How can an antibody grip a small surface where hydrocarbon side chains, hydroxyl groups and positive charges lie side by side? Burying hydrocarbon is favorable, but a polar group stripped of water needs a new partner. This is the problem posed by a largely helical site on copper-exporting P-type ATPase A from Enterobacterales.

Target sequence: MKKRILLLLALVLIAPRLWAENQKVTIDIKAMTCSLCVISINKALRSTDGVIKAKASLKTHQAEVIVPEGFDNQLLLTAISRTGYSGEIQGVVPAP

Starting antibody Fv: VH: QVQLVQSGAEVKKPGSSVKVSCKASGGNFSNSIISWVRQAPGQGLEYLGEVLPRNDFKNYNKKFKGRVTITADKSTSTAYMELSSLRSEDTAVYYCARVDLSVEDLDTSPGYWGQGTMVTVSS VL: DVVMTQSPLSLPVTLGQPASISCRSSQSLLDEDDNNLLNWFQQRPGQSPRRLIYKATNRDSGVPDRFSGSGSGTDFTLKISRVEAEDVGVYYCMQNLKYSTTFGQGTKLEIK

The predicted pose of the binder on its target:
Amino acid sequence: MKKRILLLLALVLIAPRLWAENQKVTIDIKAMTCSLCVISINKALRSTDGVIKAKASLKTHQAEVIVPEGFDNQLLLTAISRTGYSGEIQGVVPAP
Amino acid sequence: QVQLVQSGAEVKKPGSSVKVSCKASGGNFSNSIISWVRQAPGQGLEYLGEVLPRNDFKNYNKKFKGRVTITADKSTSTAYMELSSLRSEDTAVYYCARVDLSVEDLDTSPGYWGQGTMVTVSS
Amino acid sequence: DVVMTQSPLSLPVTLGQPASISCRSSQSLLDEDDNNLLNWFQQRPGQSPRRLIYKATNRDSGVPDRFSGSGSGTDFTLKISRVEAEDVGVYYCMQNLKYSTTFGQGTKLEIK
Repeated sequence: MKKRILLLLALVLIAPRLWAENQKVTIDIKAMTCSLCVISINKALRSTDGVIKAKASLKTHQAEVIVPEGFDNQLLLTAISRTGYSGEIQGVVPAP
Repeated sequence: QVQLVQSGAEVKKPGSSVKVSCKASGGNFSNSIISWVRQAPGQGLEYLGEVLPRNDFKNYNKKFKGRVTITADKSTSTAYMELSSLRSEDTAVYYCARVDLSVEDLDTSPGYWGQGTMVTVSS
Repeated sequence: DVVMTQSPLSLPVTLGQPASISCRSSQSLLDEDDNNLLNWFQQRPGQSPRRLIYKATNRDSGVPDRFSGSGSGTDFTLKISRVEAEDVGVYYCMQNLKYSTTFGQGTKLEIK
């Protein structure tokens, strides 16, 4: 009885950690002054395998990208570099 | 009036390369996307890739990565698609298509199409 | 890649009758602004493709109003309210949200 209760409690405590959450990655994009170049940033990010959502904003000079937990965020900077801009990751937060 | 005029038909041997041109007139070439799509005889449409001439951004279909090179020359308003290491399966009509970009409408589907260029790959 | 599945692949229609073509995507085509990045093209025999519909519902300039697009997410429909002889050809759906851009197999519309 005590061993079964401890196993059930351990499974309950482990189960939330087994559910990966998506992440929101915020990226500063240096010197993005071309409003139509936002299209190329979005296309580059959306063309990167594993990217769920992406939106660049000329107003904030940032892109917000939704990726799975464990995603290699360097791939996002590589994607942005294809557009002639450079990015810097400013933050990563959970995106439920 | 936007027009896309492609280079003429080509007959090529396996293992060689082909370069198709697409000259654009009308609109703003720098603020466009030039896409390349092919159609094998009796088959559907297959995307190859695209270029945005303004910042030379390129996007390629992974299936063709390494064999397709897409370029744009803003001074002549001409896009190019080069396909290397040709095989008989590459026999198709190759189309260029154009999206004129607008800040208010970020629609990226191509509204203008070239006449097509037949590329025949045979021994 | 996003798989685009059209049905039917062959569509014989009586002149003057309606026609309906289905396109299903393997993933949602809604972008971050809730636009459906789904497009319809017509290819008449011996011609280049011609865009009919963009963003699922917007009719391109010069396209007759008997053509309409509907649907959202993964399921889309092109309707022709009254088929005319000039509508003979192959119809393709295309998604331009995800890498790489992909087309449906095509639906060949013929007059009975």

HC and LC mark the binder's heavy and light chains, each numbered sequentially; residues with neither label belong to the target. All structures and outcomes here are computed predictions, and real binding may differ. Each trial modifies the template, the best design so far.

## Trial 1

How would binding shift with leucine in place of HC Phe57 and serine in place of HC Lys58?

Result: It would likely weaken. In CDR-H2, the phenylalanine ring lies against Ser40, Lys43, Ala44, Arg82 and Thr83, whereas leucine reaches only Thr83. The binder moves, losing the backbone hydrogen bond from HC position 58 to Arg82 and bonds from HC Asn55 and HC Asn59. Losing the broad ring plausibly matters, though neither substitution is tested alone.

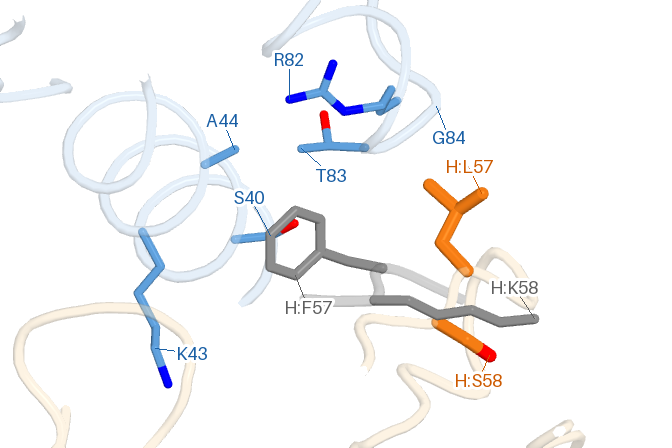
HC Phe57 and HC Lys58 (gray) become leucine and serine (orange), beside target residues including Lys43, Arg82 and Thr83 (blue). Only one of the repeated predictions is pictured each time, with dashes for its possible hydrogen bonds; the discussion ignores those that don't recur across predictions.

## Trial 2

If we introduce arginine in place of HC Ile33 and leucine in place of LC Asp33, should we expect improvement?

Result: No, expect a large decline. Arginine trades isoleucine's packing against Lys43 for a hydrogen bond to Ser40, while HC Glu50 loses its salt bridge to Lys43. Leucine cannot maintain aspartate's salt bridge to Lys55. Together they make the binder more positive, which probably suits these lysines poorly.

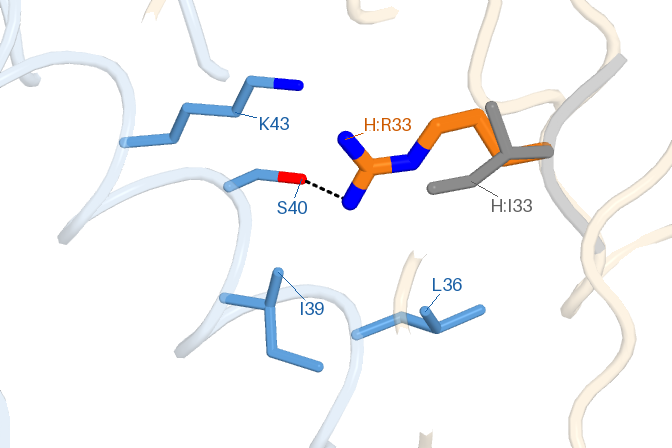
Arginine in place of HC Ile33 near Ser40 and Lys43, with the old binder overlaid on the new pose.

## Trial 3

Aspartate in place of LC Glu32 and phenylalanine in place of LC Tyr99: keep or toss?

Result: Toss; predicted binding worsens. The CDR-L1 glutamate forms a salt bridge with Arg46 and a hydrogen bond to the Ala54 backbone. Aspartate, one carbon shorter, loses both and pairs with Lys53. Phenylalanine rests on Ser47 as tyrosine does, so the shortened acid seems the likelier cause.

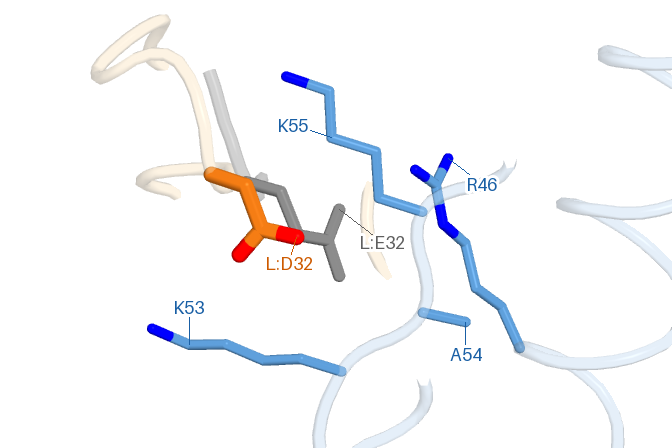
Aspartate in place of LC Glu32, with Arg46, Lys53, Ala54 and Lys55.

## Trial 4

How would binding shift with glycine in place of HC Leu106 and tryptophan in place of LC Lys98?

Result: It would probably strengthen, and this becomes the template. Glycine gives up CDR-H3 packing against Ile39. In CDR-L3, tryptophan lies against Ile52, replacing lysine's hydrogen bond to that residue's backbone. Burying a ring and removing a positive charge may suit this basic surface, but the two substitutions' contributions cannot be separated.

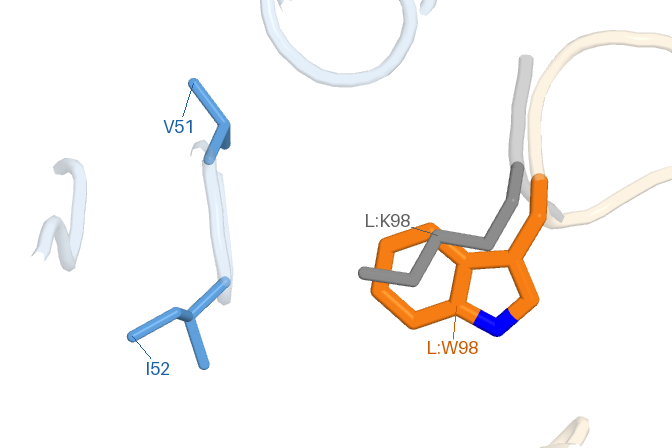
Tryptophan in place of LC Lys98, beside Val51 and Ile52.

## Trial 5

Should we expect leucine in place of HC Asn55 to improve the binder?

Result: No, expect a steep decline. The CDR-H2 asparagine hydrogen-bonds to Ser40 and the Thr83 backbone. Leucine is similar in size but nonpolar, and settles against Tyr85 instead. That contact apparently cannot repay the lost bonds.

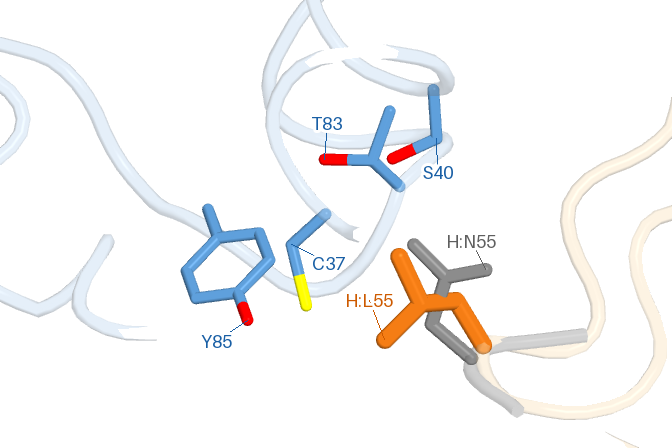
Leucine in place of HC Asn55, with Ser40, Thr83 and Tyr85.

## Trial 6

Alanine in place of HC Asn59 and phenylalanine in place of LC Trp98: keep or toss?

Result: Toss; modelled binding weakens. Alanine loses the hydrogen bond to Arg82, and the smaller LC ring leaves Ile52 for Arg46 and Ser47. The binder repositions, giving LC Tyr99 new contacts but separating HC Phe57 from Lys43 and Ala44 and breaking the bond from HC Asn55 to Ser40. Either substitution could be responsible.

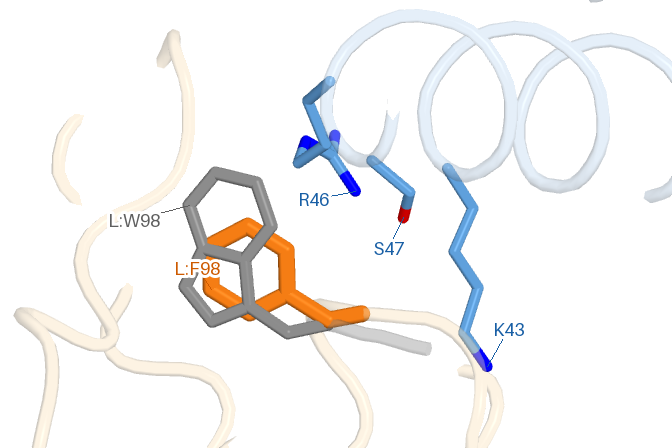
Phenylalanine in place of LC Trp98 near Arg46 and Ser47, with the old binder overlaid on the new pose.

## Trial 7

How would binding respond to methionine in place of HC Asn31 and alanine in place of LC Glu32?

Result: It would likely weaken greatly. Alanine still touches Lys55 but forfeits the Arg46 salt bridge and Ala54 hydrogen bond. Methionine retains the CDR-H1 contact with Leu36, yet HC Val103 loses its packing against Ser35 and Leu36. Losses on both chains may contribute.

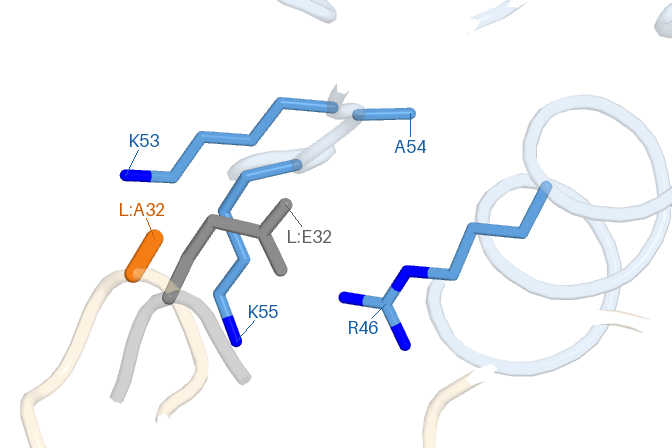
Alanine in place of LC Glu32, with Arg46, Ala54 and Lys55.

## Trial 8

If we introduce asparagine in place of HC Ser102, should the binder improve?

Result: No, expect no meaningful change, so the template stays. Both small polar side chains merely graze Leu36 from CDR-H3, suggesting little to gain or lose.

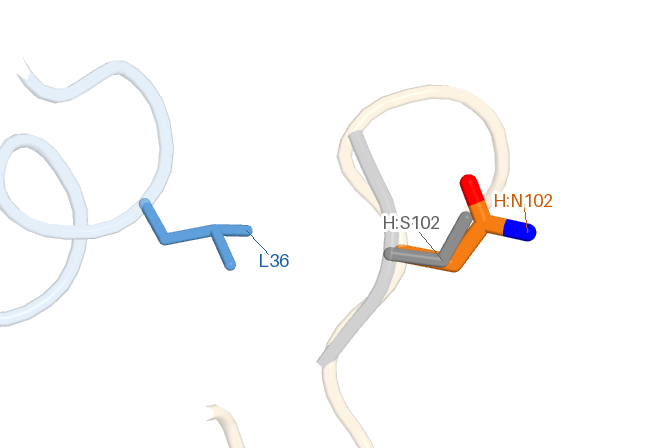
Asparagine in place of HC Ser102, near Leu36.

## Trial 9

Tyrosine in place of HC Leu52 and aspartate in place of LC Glu32: keep or toss?

Result: Toss; predicted binding is far worse. Tyrosine extends this CDR-H2 position's contact from Ser40 to Leu36 and Ile39, but HC Asn31 and HC Val103 lose Leu36, perhaps through crowding. Aspartate again misses Arg46 and Ala54, suggesting that charge needs sufficient reach.

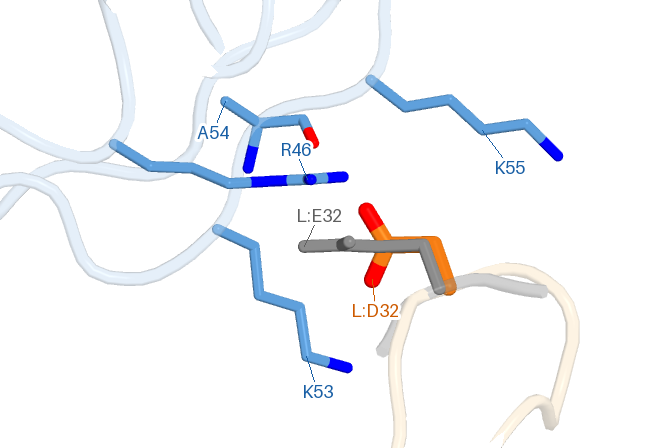
Aspartate in place of LC Glu32, near Arg46, Ala54 and Lys55.

## Trial 10

How would binding shift with only methionine in place of HC Asn31?

Result: It would likely weaken. Methionine still meets Leu36, but HC Val103 again loses Ser35 and Leu36, and HC Arg54 moves from Cys34 to Leu36. The longer side chain seems to disturb its neighbors. The larger decline in trial 7 suggests that removing LC Glu32 carries its own cost.

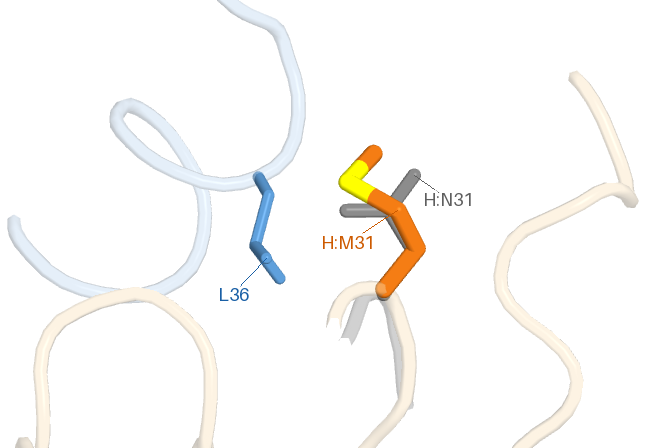
Methionine in place of HC Asn31, beside Leu36.

## Trial 11

If we introduce glycine in place of LC Tyr99, should we expect improvement?

Result: Yes, improvement is expected, and glycine joins the template. Tyrosine's packing against Ser47 gives way to faint contact with Arg46 and Ser47, while neighboring LC Trp98 gains contact with Arg46. Less bulk or greater backbone freedom may let CDR-L3 settle better.

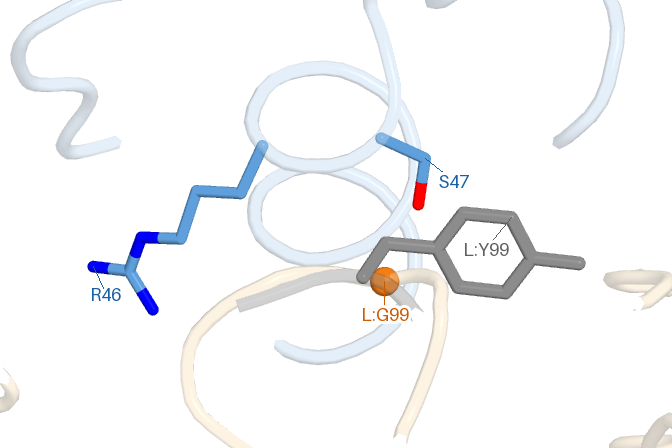
Glycine in place of LC Tyr99, beside Arg46 and Ser47.

## Trial 12

Isoleucine in place of HC Val103 and tyrosine in place of LC Gly99: keep or toss?

Result: Toss; computed binding worsens. Tyrosine returns to Ser47, undoing the preceding favorable substitution. Isoleucine, although larger than valine, only brushes Ser35 and Leu36, where valine packs. That may add to the decline, but its share is unknown.

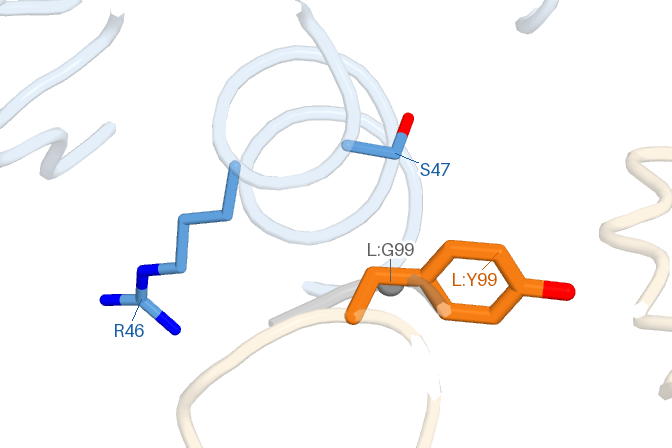
Tyrosine in place of LC Gly99, beside Arg46 and Ser47.

## Trial 13

How would binding shift with asparagine in place of HC Ser102 and proline in place of LC Ser100?

Result: It would probably strengthen, and both enter the template. Asparagine only skims Leu36, and neither residue at LC position 100 touches the target steadily. HC Glu50 gains packing against Lys43, but the substituted residues' contacts do not explain the improvement. Since asparagine alone is neutral in trial 8, proline may help by stiffening CDR-L3.

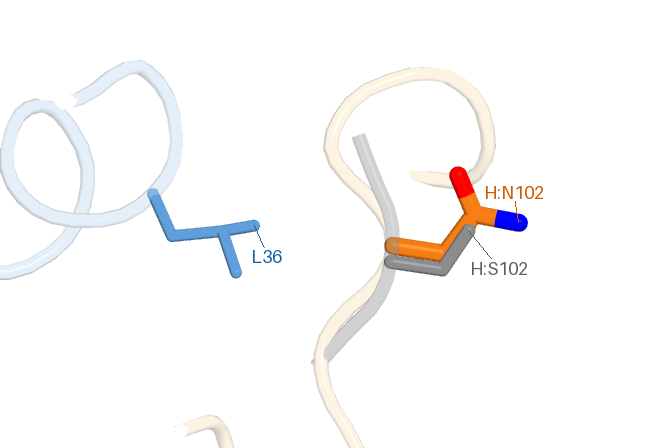
Asparagine in place of HC Ser102, with Leu36.

## Trial 14

Should we expect improvement from aspartate in place of HC Asn102 and proline in place of HC Val103?

Result: No, expect little change, so neither is kept. Aspartate stays at the fringe of Leu36. Proline holds Leu36 but loses Ser35, while LC Trp98 picks up Val51. These small differences may offset each other.

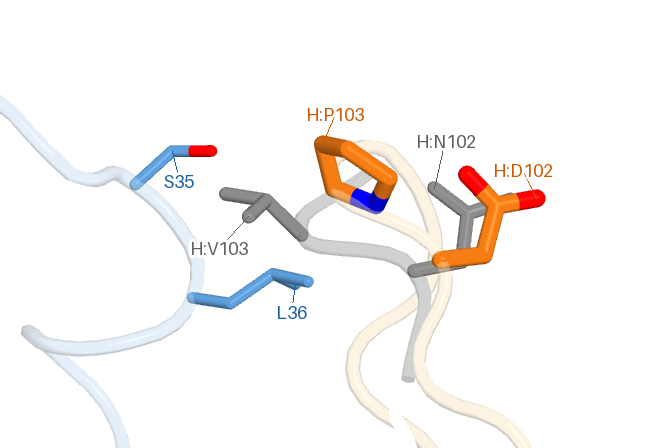
Aspartate in place of HC Asn102 and proline in place of HC Val103, near Ser35 and Leu36.

## Trial 15

Tyrosine in place of HC Glu50: keep or toss?

Result: Toss; predicted binding worsens sharply. The CDR-H2 glutamate lies against Lys43 and forms a salt bridge with it. Tyrosine removes the charge and adds bulk, either of which could hurt. The variant cannot be placed reliably on the target, so its contacts are unknown.

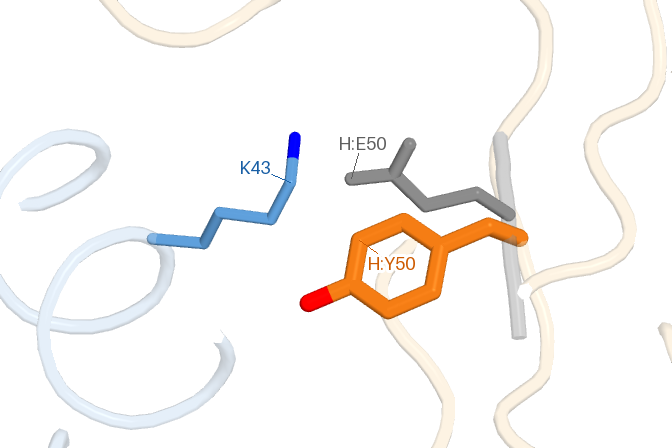
Tyrosine in place of HC Glu50 near Lys43, with the variant overlaid on the template's pose.

## Trial 16

How would binding shift with aspartate in place of HC Asn102 and glycine in place of LC Asp34?

Result: It would probably not shift, and the template stands. HC position 102 still scarcely reaches Leu36, and LC position 34 has no stable target contact before or after. Both appear peripheral.

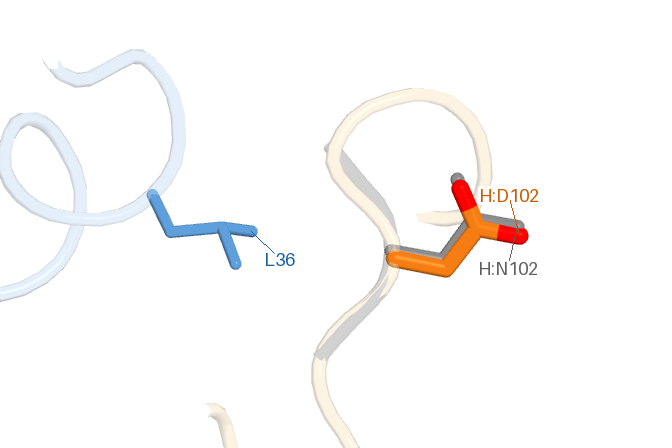
Aspartate in place of HC Asn102, near Leu36.

## What the target wants

The best design comes from trial 13 and is predicted to bind far better than the start, with a confidently modelled interface. It carries HC Asn102, HC Gly106, LC Trp98, LC Gly99 and LC Pro100.

Final sequence: VH: QVQLVQSGAEVKKPGSSVKVSCKASGGNFSNSIISWVRQAPGQGLEYLGEVLPRNDFKNYNKKFKGRVTITADKSTSTAYMELSSLRSEDTAVYYCARVDLNVEDGDTSPGYWGQGTMVTVSS VL: DVVMTQSPLSLPVTLGQPASISCRSSQSLLDEDDNNLLNWFQQRPGQSPRRLIYKATNRDSGVPDRFSGSGSGTDFTLKISRVEAEDVGVYYCMQNLWGPTTFGQGTKLEIK

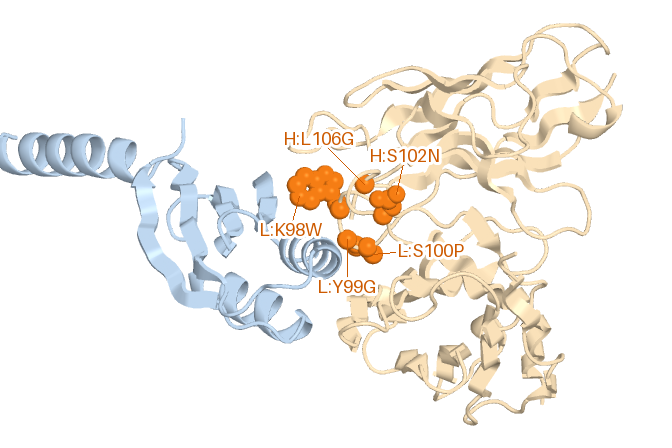
The final complex, with the target pale blue, the binder pale orange and side chains that differ from the start as orange spheres.

The predictions favor acids that reach the target's positive charges: HC Glu50 for Lys43, LC Glu32 for Arg46 and probably LC Asp33 for Lys55. Against the helices, they favor a broad aromatic ring at HC position 57, flanked by hydrogen-bonding amides at HC positions 55 and 59. Around Leu36 and Ile39, compact HC Asn31 accompanies nonpolar HC Leu101 and HC Val103. In CDR-L3, the preferred arrangement is tryptophan against Arg46 and Ile52, then glycine, whose backbone hydrogen-bonds to that of Arg46 in the final model, then proline.

The predictions argue against shortening or neutralizing the paired glutamates, replacing hydrogen-bonding amides with hydrocarbon, and adding bulk near Leu36 or at LC position 99. Support is clearest at HC positions 31, 50 and 55 and LC position 99, where single substitutions isolate the effect.